# Changing a nanobody's interface with GldH

The nanobody covered a surface made mostly of beta strands on GldH, a gliding motility lipoprotein from Cytophagales. Hydrophobic side chains lay there among charged ones, with loops along the rim.

Target sequence: MNKSFAKMTLAFLVLSFTLASCGGSFYEKHEKVINKDDLPIWHISDVKKFTVDVKDNQAKYKLNLALRYASGVQKTNVSAYTLKLTTTTPSGKKTVKDYVIKLKDENGEFLGDPLGQIIDLMTLVEENYAFAETGKYTFEVIHNMPPNTSITGIMEAGLRIDQVENK

Starting nanobody: QVQLVESGGGLVQAGGSLRLSCAASGFDIKYAIMHWYRQAPGKEREWVAAIRVLFGITHYADSVKGRFTISRDNAKNTVYLQMNSLKPEDTAVYYCNVEYREFLAPKKSYWGQGTQVTVSS

Structure prediction before any mutation:
Amino acid sequence: MNKSFAKMTLAFLVLSFTLASCGGSFYEKHEKVINKDDLPIWHISDVKKFTVDVKDNQAKYKLNLALRYASGVQKTNVSAYTLKLTTTTPSGKKTVKDYVIKLKDENGEFLGDPLGQIIDLMTLVEENYAFAETGKYTFEVIHNMPPNTSITGIMEAGLRIDQVENK
Amino acid sequence: QVQLVESGGGLVQAGGSLRLSCAASGFDIKYAIMHWYRQAPGKEREWVAAIRVLFGITHYADSVKGRFTISRDNAKNTVYLQMNSLKPEDTAVYYCNVEYREFLAPKKSYWGQGTQVTVSS
Repeated sequence: MNKSFAKMTLAFLVLSFTLASCGGSFYEKHEKVINKDDLPIWHISDVKKFTVDVKDNQAKYKLNLALRYASGVQKTNVSAYTLKLTTTTPSGKKTVKDYVIKLKDENGEFLGDPLGQIIDLMTLVEENYAFAETGKYTFEVIHNMPPNTSITGIMEAGLRIDQVENK
Repeated sequence: QVQLVESGGGLVQAGGSLRLSCAASGFDIKYAIMHWYRQAPGKEREWVAAIRVLFGITHYADSVKGRFTISRDNAKNTVYLQMNSLKPEDTAVYYCNVEYREFLAPKKSYWGQGTQVTVSS
């Protein structure tokens, strides 16, 4: 509970953009979740790919995964999405890790910044991430929500990386 | 650039009907909250109806409930206001308004230039 996400609507808006801090992000990009029929259906074969050029591998970084999702629609009272992140280094080394993106706090309130039923959520998933190499990294994101190969409810997914000040 | 263009206003006798349109460009209405407001001469602009477009969730001011229906056509990027059982007190300029946000960006609000509705006795 390191990110102080569990709080006020006012702090909520500030918190939604504090880690991403305007003007401060090292990397930020997002991809729409749209299938061939223009519906927000995310099949596990639809890999969201982010290429990040790392020049300073002595620094530490915060990794954030971002989602635009629909709250409480319906039938699914989803409280979290699990995302699978595959990282490929410049030399081709791969790491795969699952991250659970919580949608609700301990009081059952939706996390993120709402506009109606659509919520924008930034989740800190790595606080002190180190890049072992310099060069181009590939981050690949899909959902991991077995037994489902397709899910609904997510309209965009993104990656934001911020450099950590001095350690 | 975001634009909202209202149309469909006109003169109609009391008890009649009109359908207003708000054609949007520069954003996808699917992810927005769309509103209708109206302003009668000498009065403040008042809220009339809203639709949370993604799932079609609608809300209405008490003064129009049961007579007006807000709807959308996502393929045309357009919102409608069907106005039935019109009364002289419905006479106003009707404005379309959007609450919209780019992913993770601050919310923005935009207005159309309005369309006149005149209901004669």

All structures and binding effects described here were predicted by computer, and none was measured. Numbering is sequential along each chain and follows no antibody scheme.

At the start, the nanobody's CDR3 lay across the strands around target R68 and D120, while CDR1 and CDR2 covered a patch that included target L115, I118 and M155. Each variant was made from the best design so far, called the current lead, and compared with it.

1. L54W changed a CDR2 leucine that rested against target I118 and M155. The predicted call was enhanced binding, and the variant became the current lead. W54 kept the contact with target M155, reached target D38 and P40, and hydrogen-bonded to the D38 backbone. Binder K30 gained a salt bridge to target D38 and binder F55 met target M155, although binder Y31 loosened from target I118. The larger ring, with its NH donor, probably helped by reaching a loop that leucine had not.

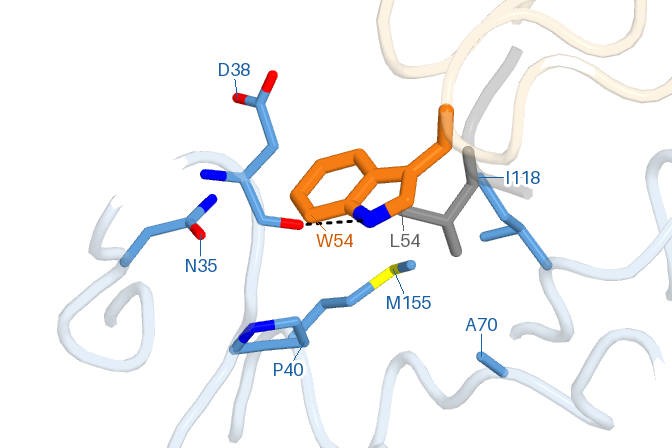
L54W is shown near target D38, P40 and M155, with the old side chain gray, the new one orange and target residues blue. Throughout, dashed lines are the polar contacts of just the one model drawn; the description keeps to bonds found in a majority of the models.

2. F103M replaced a CDR3 ring that sat among target H30, A66, L67, R68, D120 and E156. The computed outcome was a large loss of binding, and the change was dropped. The variant could not be placed reliably on the target, so its contacts were unknown. A flexible methionine may have filled this site poorly despite being hydrophobic.

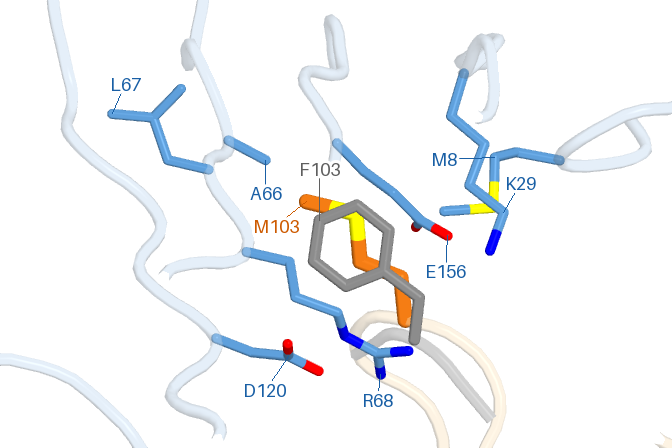
F103M is shown with target A66, L67, R68, D120 and E156.

3. Y31N and I33R were made together in CDR1, where Y31 only grazed target K32, R68, L115 and I118, and I33 leaned on target L115. With this pair, predicted binding came out far weaker than for the current lead, and neither change was kept. No dependable pose emerged. Putting a charge beside the target's leucine may have been costly, but the two changes could not be judged separately.

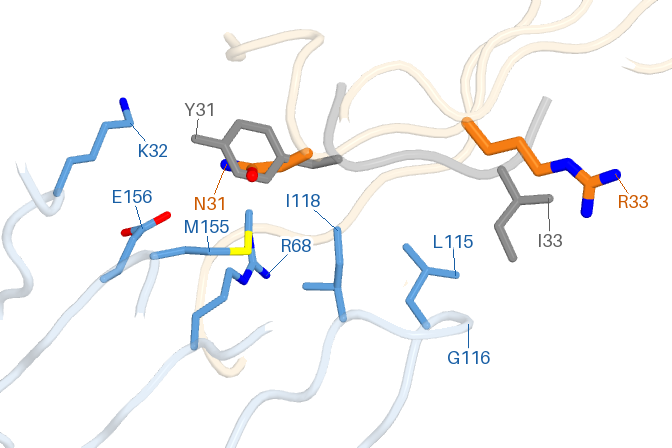
Y31N and I33R are shown with target K32, R68, L115 and I118.

4. F103Y added a hydroxyl to the ring lying against target A66, R68, D120 and their neighbors. The predicted direction of binding was downward, so F103 stayed. The nanobody adopted a different pose, in which Y103 touched target P40, A70, V73, I118 and M155 and its backbone hydrogen-bonded to target Q117. This suggested that the original site did not readily accept the hydroxyl.

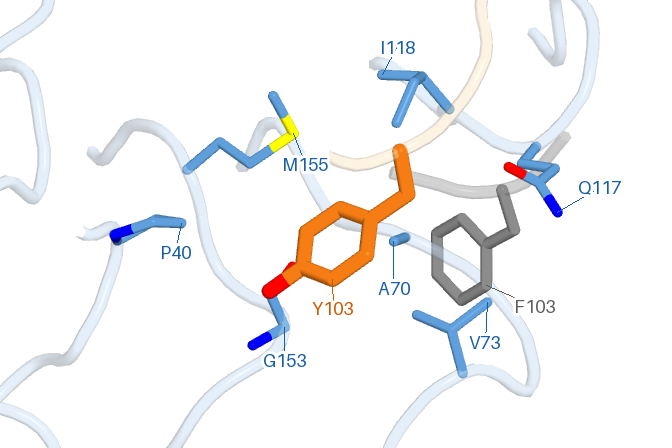
F103Y is shown near target P40, A70, V73 and Q117, with the old binder laid onto the variant's pose.

5. F103N put a small amide in place of the same ring, between target H30, R68 and D120. Introducing it brought a steep decline in modelled binding, and it was discarded. There was no trustworthy pose to inspect. Asparagine probably offered too little nonpolar surface to cover these strands.

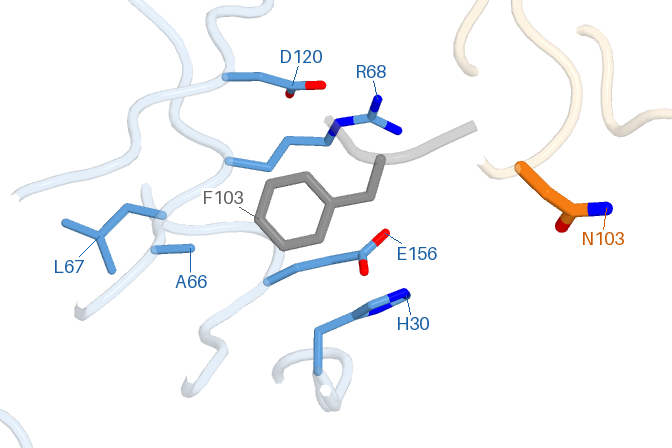
F103N is shown near target H30, R68, D120 and E156, with the variant laid onto the earlier design's pose.

6. R52E reversed a CDR2 charge that brushed target G116 and Q117, while E99D shortened a CDR3 side chain that skimmed target L115. The pair was predicted to enhance binding, and both changes entered the current lead. E52 hydrogen-bonded to the backbone of target Q117, whereas D99 remained marginal. The new bond was a plausible explanation, although neither change was tested alone.

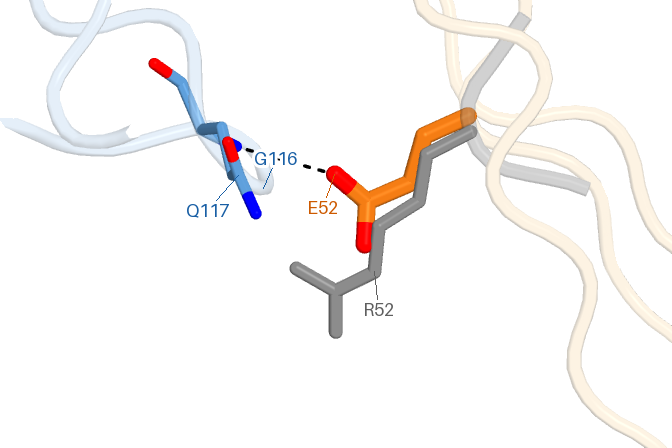
R52E is shown with target G116 and Q117.

7. Y31Q was combined with F103I. Binder Y31 now touched and hydrogen-bonded to target K32, and F103 held its site around target R68. The outcome was no real change in predicted binding, and the current lead stood. Q31 hydrogen-bonded to target R68 and contacted I118 and M155, while I103 retained target H30, R68, D120 and E156. A branched hydrophobic residue may have partly replaced the ring, or the glutamine may have offset a loss.

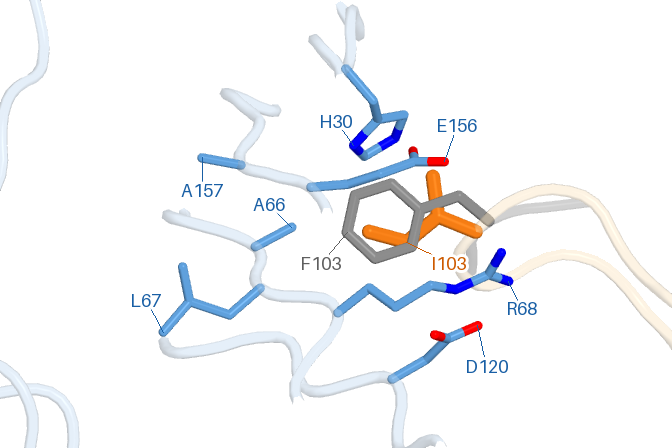
F103I is shown with target H30, R68, D120 and E156.

8. I29F enlarged a CDR1 residue that had no lasting contact with the target. With it, computed binding came out stronger than for the current lead, and the change was carried forward. F29 made no consistent contact either, but binder D28 gained a salt bridge to target K32, and binder Y31 settled against target E156 and hydrogen-bonded to it. The benefit was probably indirect, perhaps through a change in how CDR1 was held.

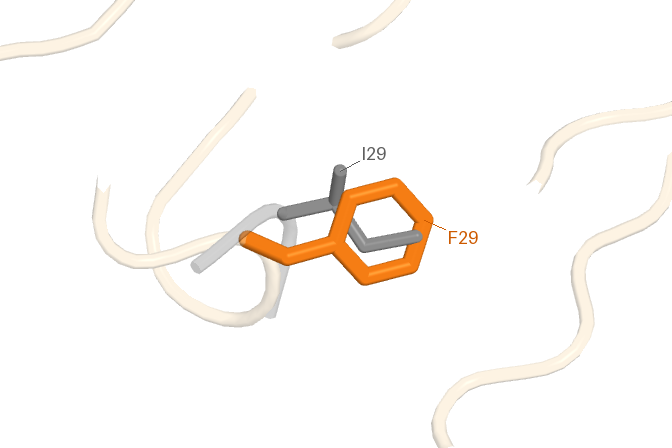
I29F is shown with the old binder laid onto the variant's pose and no target residue near enough to draw.

9. W54D replaced the tryptophan that lay against target N35 and M155 and bonded to the backbone of target D38. Predicted binding moved downward, so W54 was retained. D54 scarcely reached target I118 and M155, the pose shifted, and binder Y31 lost its hold on target E156. A short, acidic side chain apparently could neither cover the methionine nor donate a hydrogen bond to the loop.

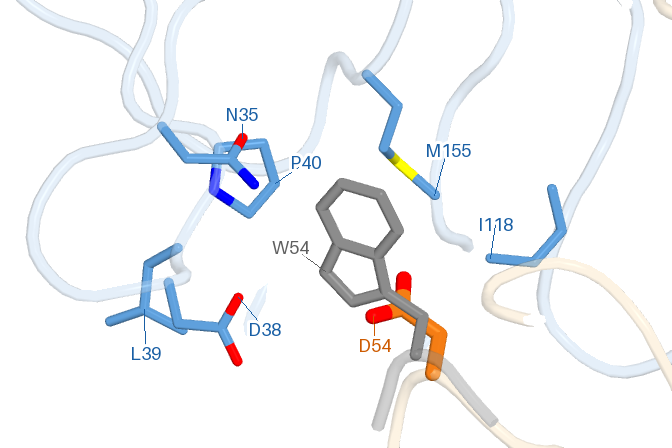
W54D is shown with target N35, D38, I118 and M155.

10. R101G was paired with F103Y in CDR3. R101 formed salt bridges with target D113 and D120 and lay on L115, while F103 occupied its site beside target R68. Introducing both gave a large decline in expected binding, and they were dropped. In a shifted pose, G101 kept only its backbone hydrogen bond to target R68, and Y103 exchanged target H30 and E156 for Y27 and K29. F103Y alone had done less harm in an earlier lead, so the missing salt bridges probably added to the cost.

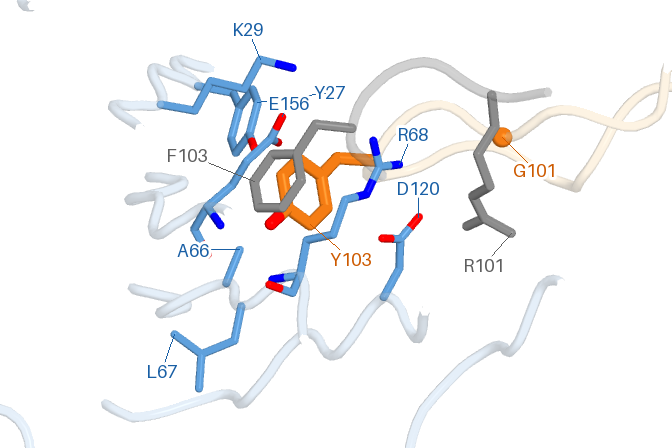
R101G and F103Y are shown with target Y27, K29, R68 and D120.

11. H35F altered a CDR1 residue with no persistent target contact. The prediction was that it did essentially nothing to binding, and it was not adopted. F35 grazed target K7, which also gained packing from binder Y37, a hydrogen bond from binder N97 and a salt bridge from binder D99. Binder R101 lost its packing against target D113. The added contacts may have been too peripheral to matter.

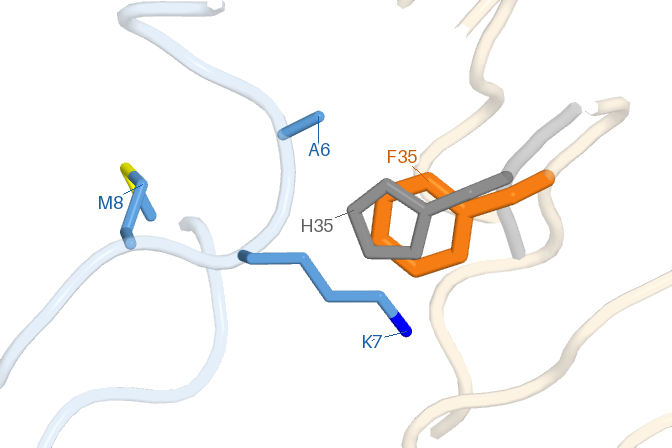
H35F is shown with target A6, K7 and M8.

12. Y31I and I33W were made together. Y31 contacted target R68, I118 and M155 and hydrogen-bonded to E156, while I33 rested on target L115. The modelled outcome was a loss of binding, and both were set aside. I31 made only glancing contacts, W33 covered target L115 and G116, and binder L104 lost its packing and backbone bond with target D120. New contacts with target Q117, A157 and E28 apparently did not compensate, though neither change could be blamed alone.

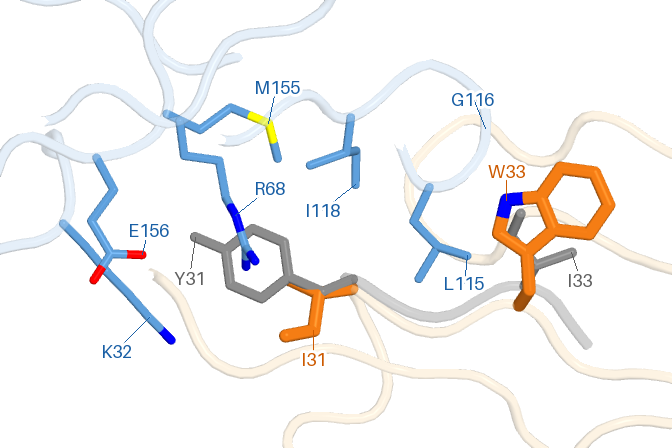
Y31I and I33W are shown with target R68, L115, G116, I118 and E156.

13. Y31K changed only the tyrosine that spanned target R68, I118, M155 and E156. With lysine, predicted binding came out weaker than for the current lead, and Y31 stayed. K31 still touched target R68 and I118, but it lost M155 and E156 and sat near the positive charge of target K32. Repulsion and the lost hydrogen bond probably both contributed.

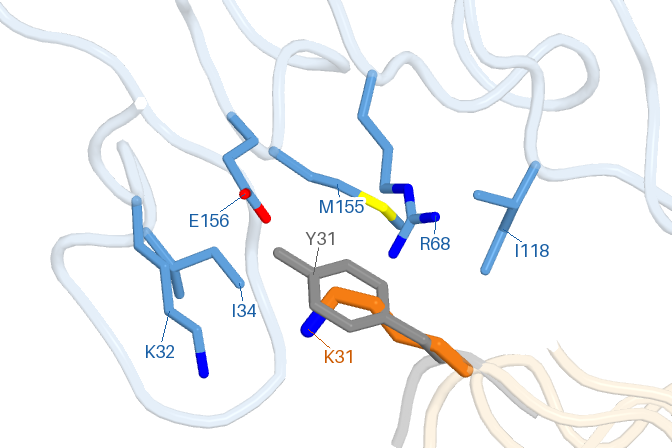
Y31K is shown with target K32, R68, I118 and E156.

14. L104V shortened a CDR3 leucine that touched target A66, D120 and M122 and bonded to D120 through its own backbone. Computed binding moved in neither direction, and L104 was kept. V104 lost target A66 but preserved the hydrogen bond and the other packing, which probably explained the tolerance.

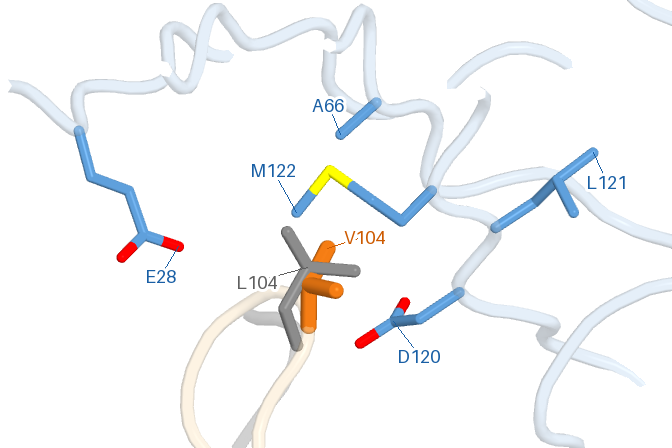
L104V is shown with target A66, D120 and M122.

15. K30R exchanged the CDR1 lysine that formed a salt bridge with target D38. Introducing it produced no appreciable shift in predicted binding, and the current lead was unchanged. R30 had no stable target contact, while binder F55 gained one with target Q117. The salt bridge may have been worth little, as is common for exposed charge pairs.

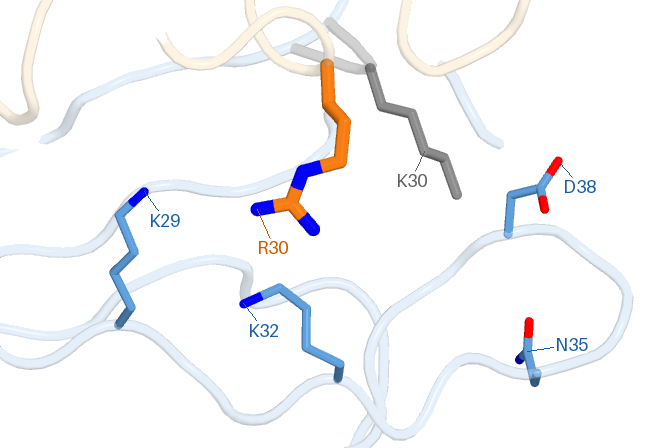
K30R is shown with target K29, K32, N35 and D38.

The best design overall carried I29F, R52E, L54W and E99D. It was predicted to bind far better than the starting nanobody, and its interface was modelled with confidence.

Final nanobody: QVQLVESGGGLVQAGGSLRLSCAASGFDFKYAIMHWYRQAPGKEREWVAAIEVWFGITHYADSVKGRFTISRDNAKNTVYLQMNSLKPEDTAVYYCNVDYREFLAPKKSYWGQGTQVTVSS

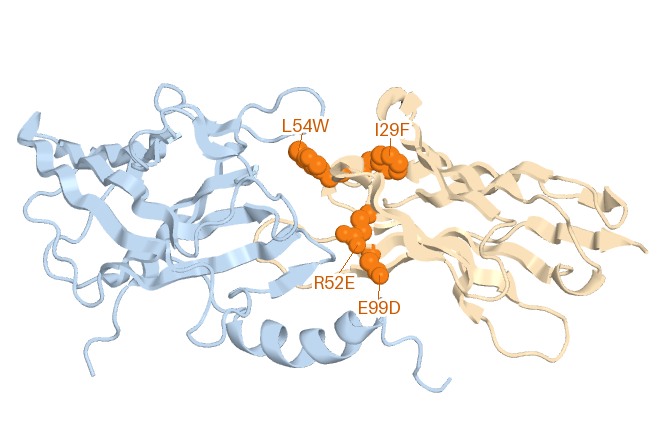
The whole final complex is shown with the target pale blue, the binder pale orange and the side chains that differ from the start as orange spheres.

On this surface, the predictions favored a CDR3 anchored by phenylalanine at binder position 103 and arginine at 101, the latter paired with target D113 and D120. Methionine, asparagine and tyrosine at 103 were disfavored, and isoleucine was tolerated in its one test, alongside Y31Q. Binder position 104 accepted leucine or valine, both of which kept the backbone bond to target D120.

In the other loops, the predictions favored tryptophan at binder position 54, bridging target M155 and the D38 loop, and tyrosine at 31, reaching target E156. They also favored phenylalanine at binder position 29, away from the target, and glutamate at 52 together with aspartate at 99. They argued against aspartate at 54 and lysine at 31 and, less certainly because these came in paired changes, against glycine at 101 and arginine or tryptophan at 33.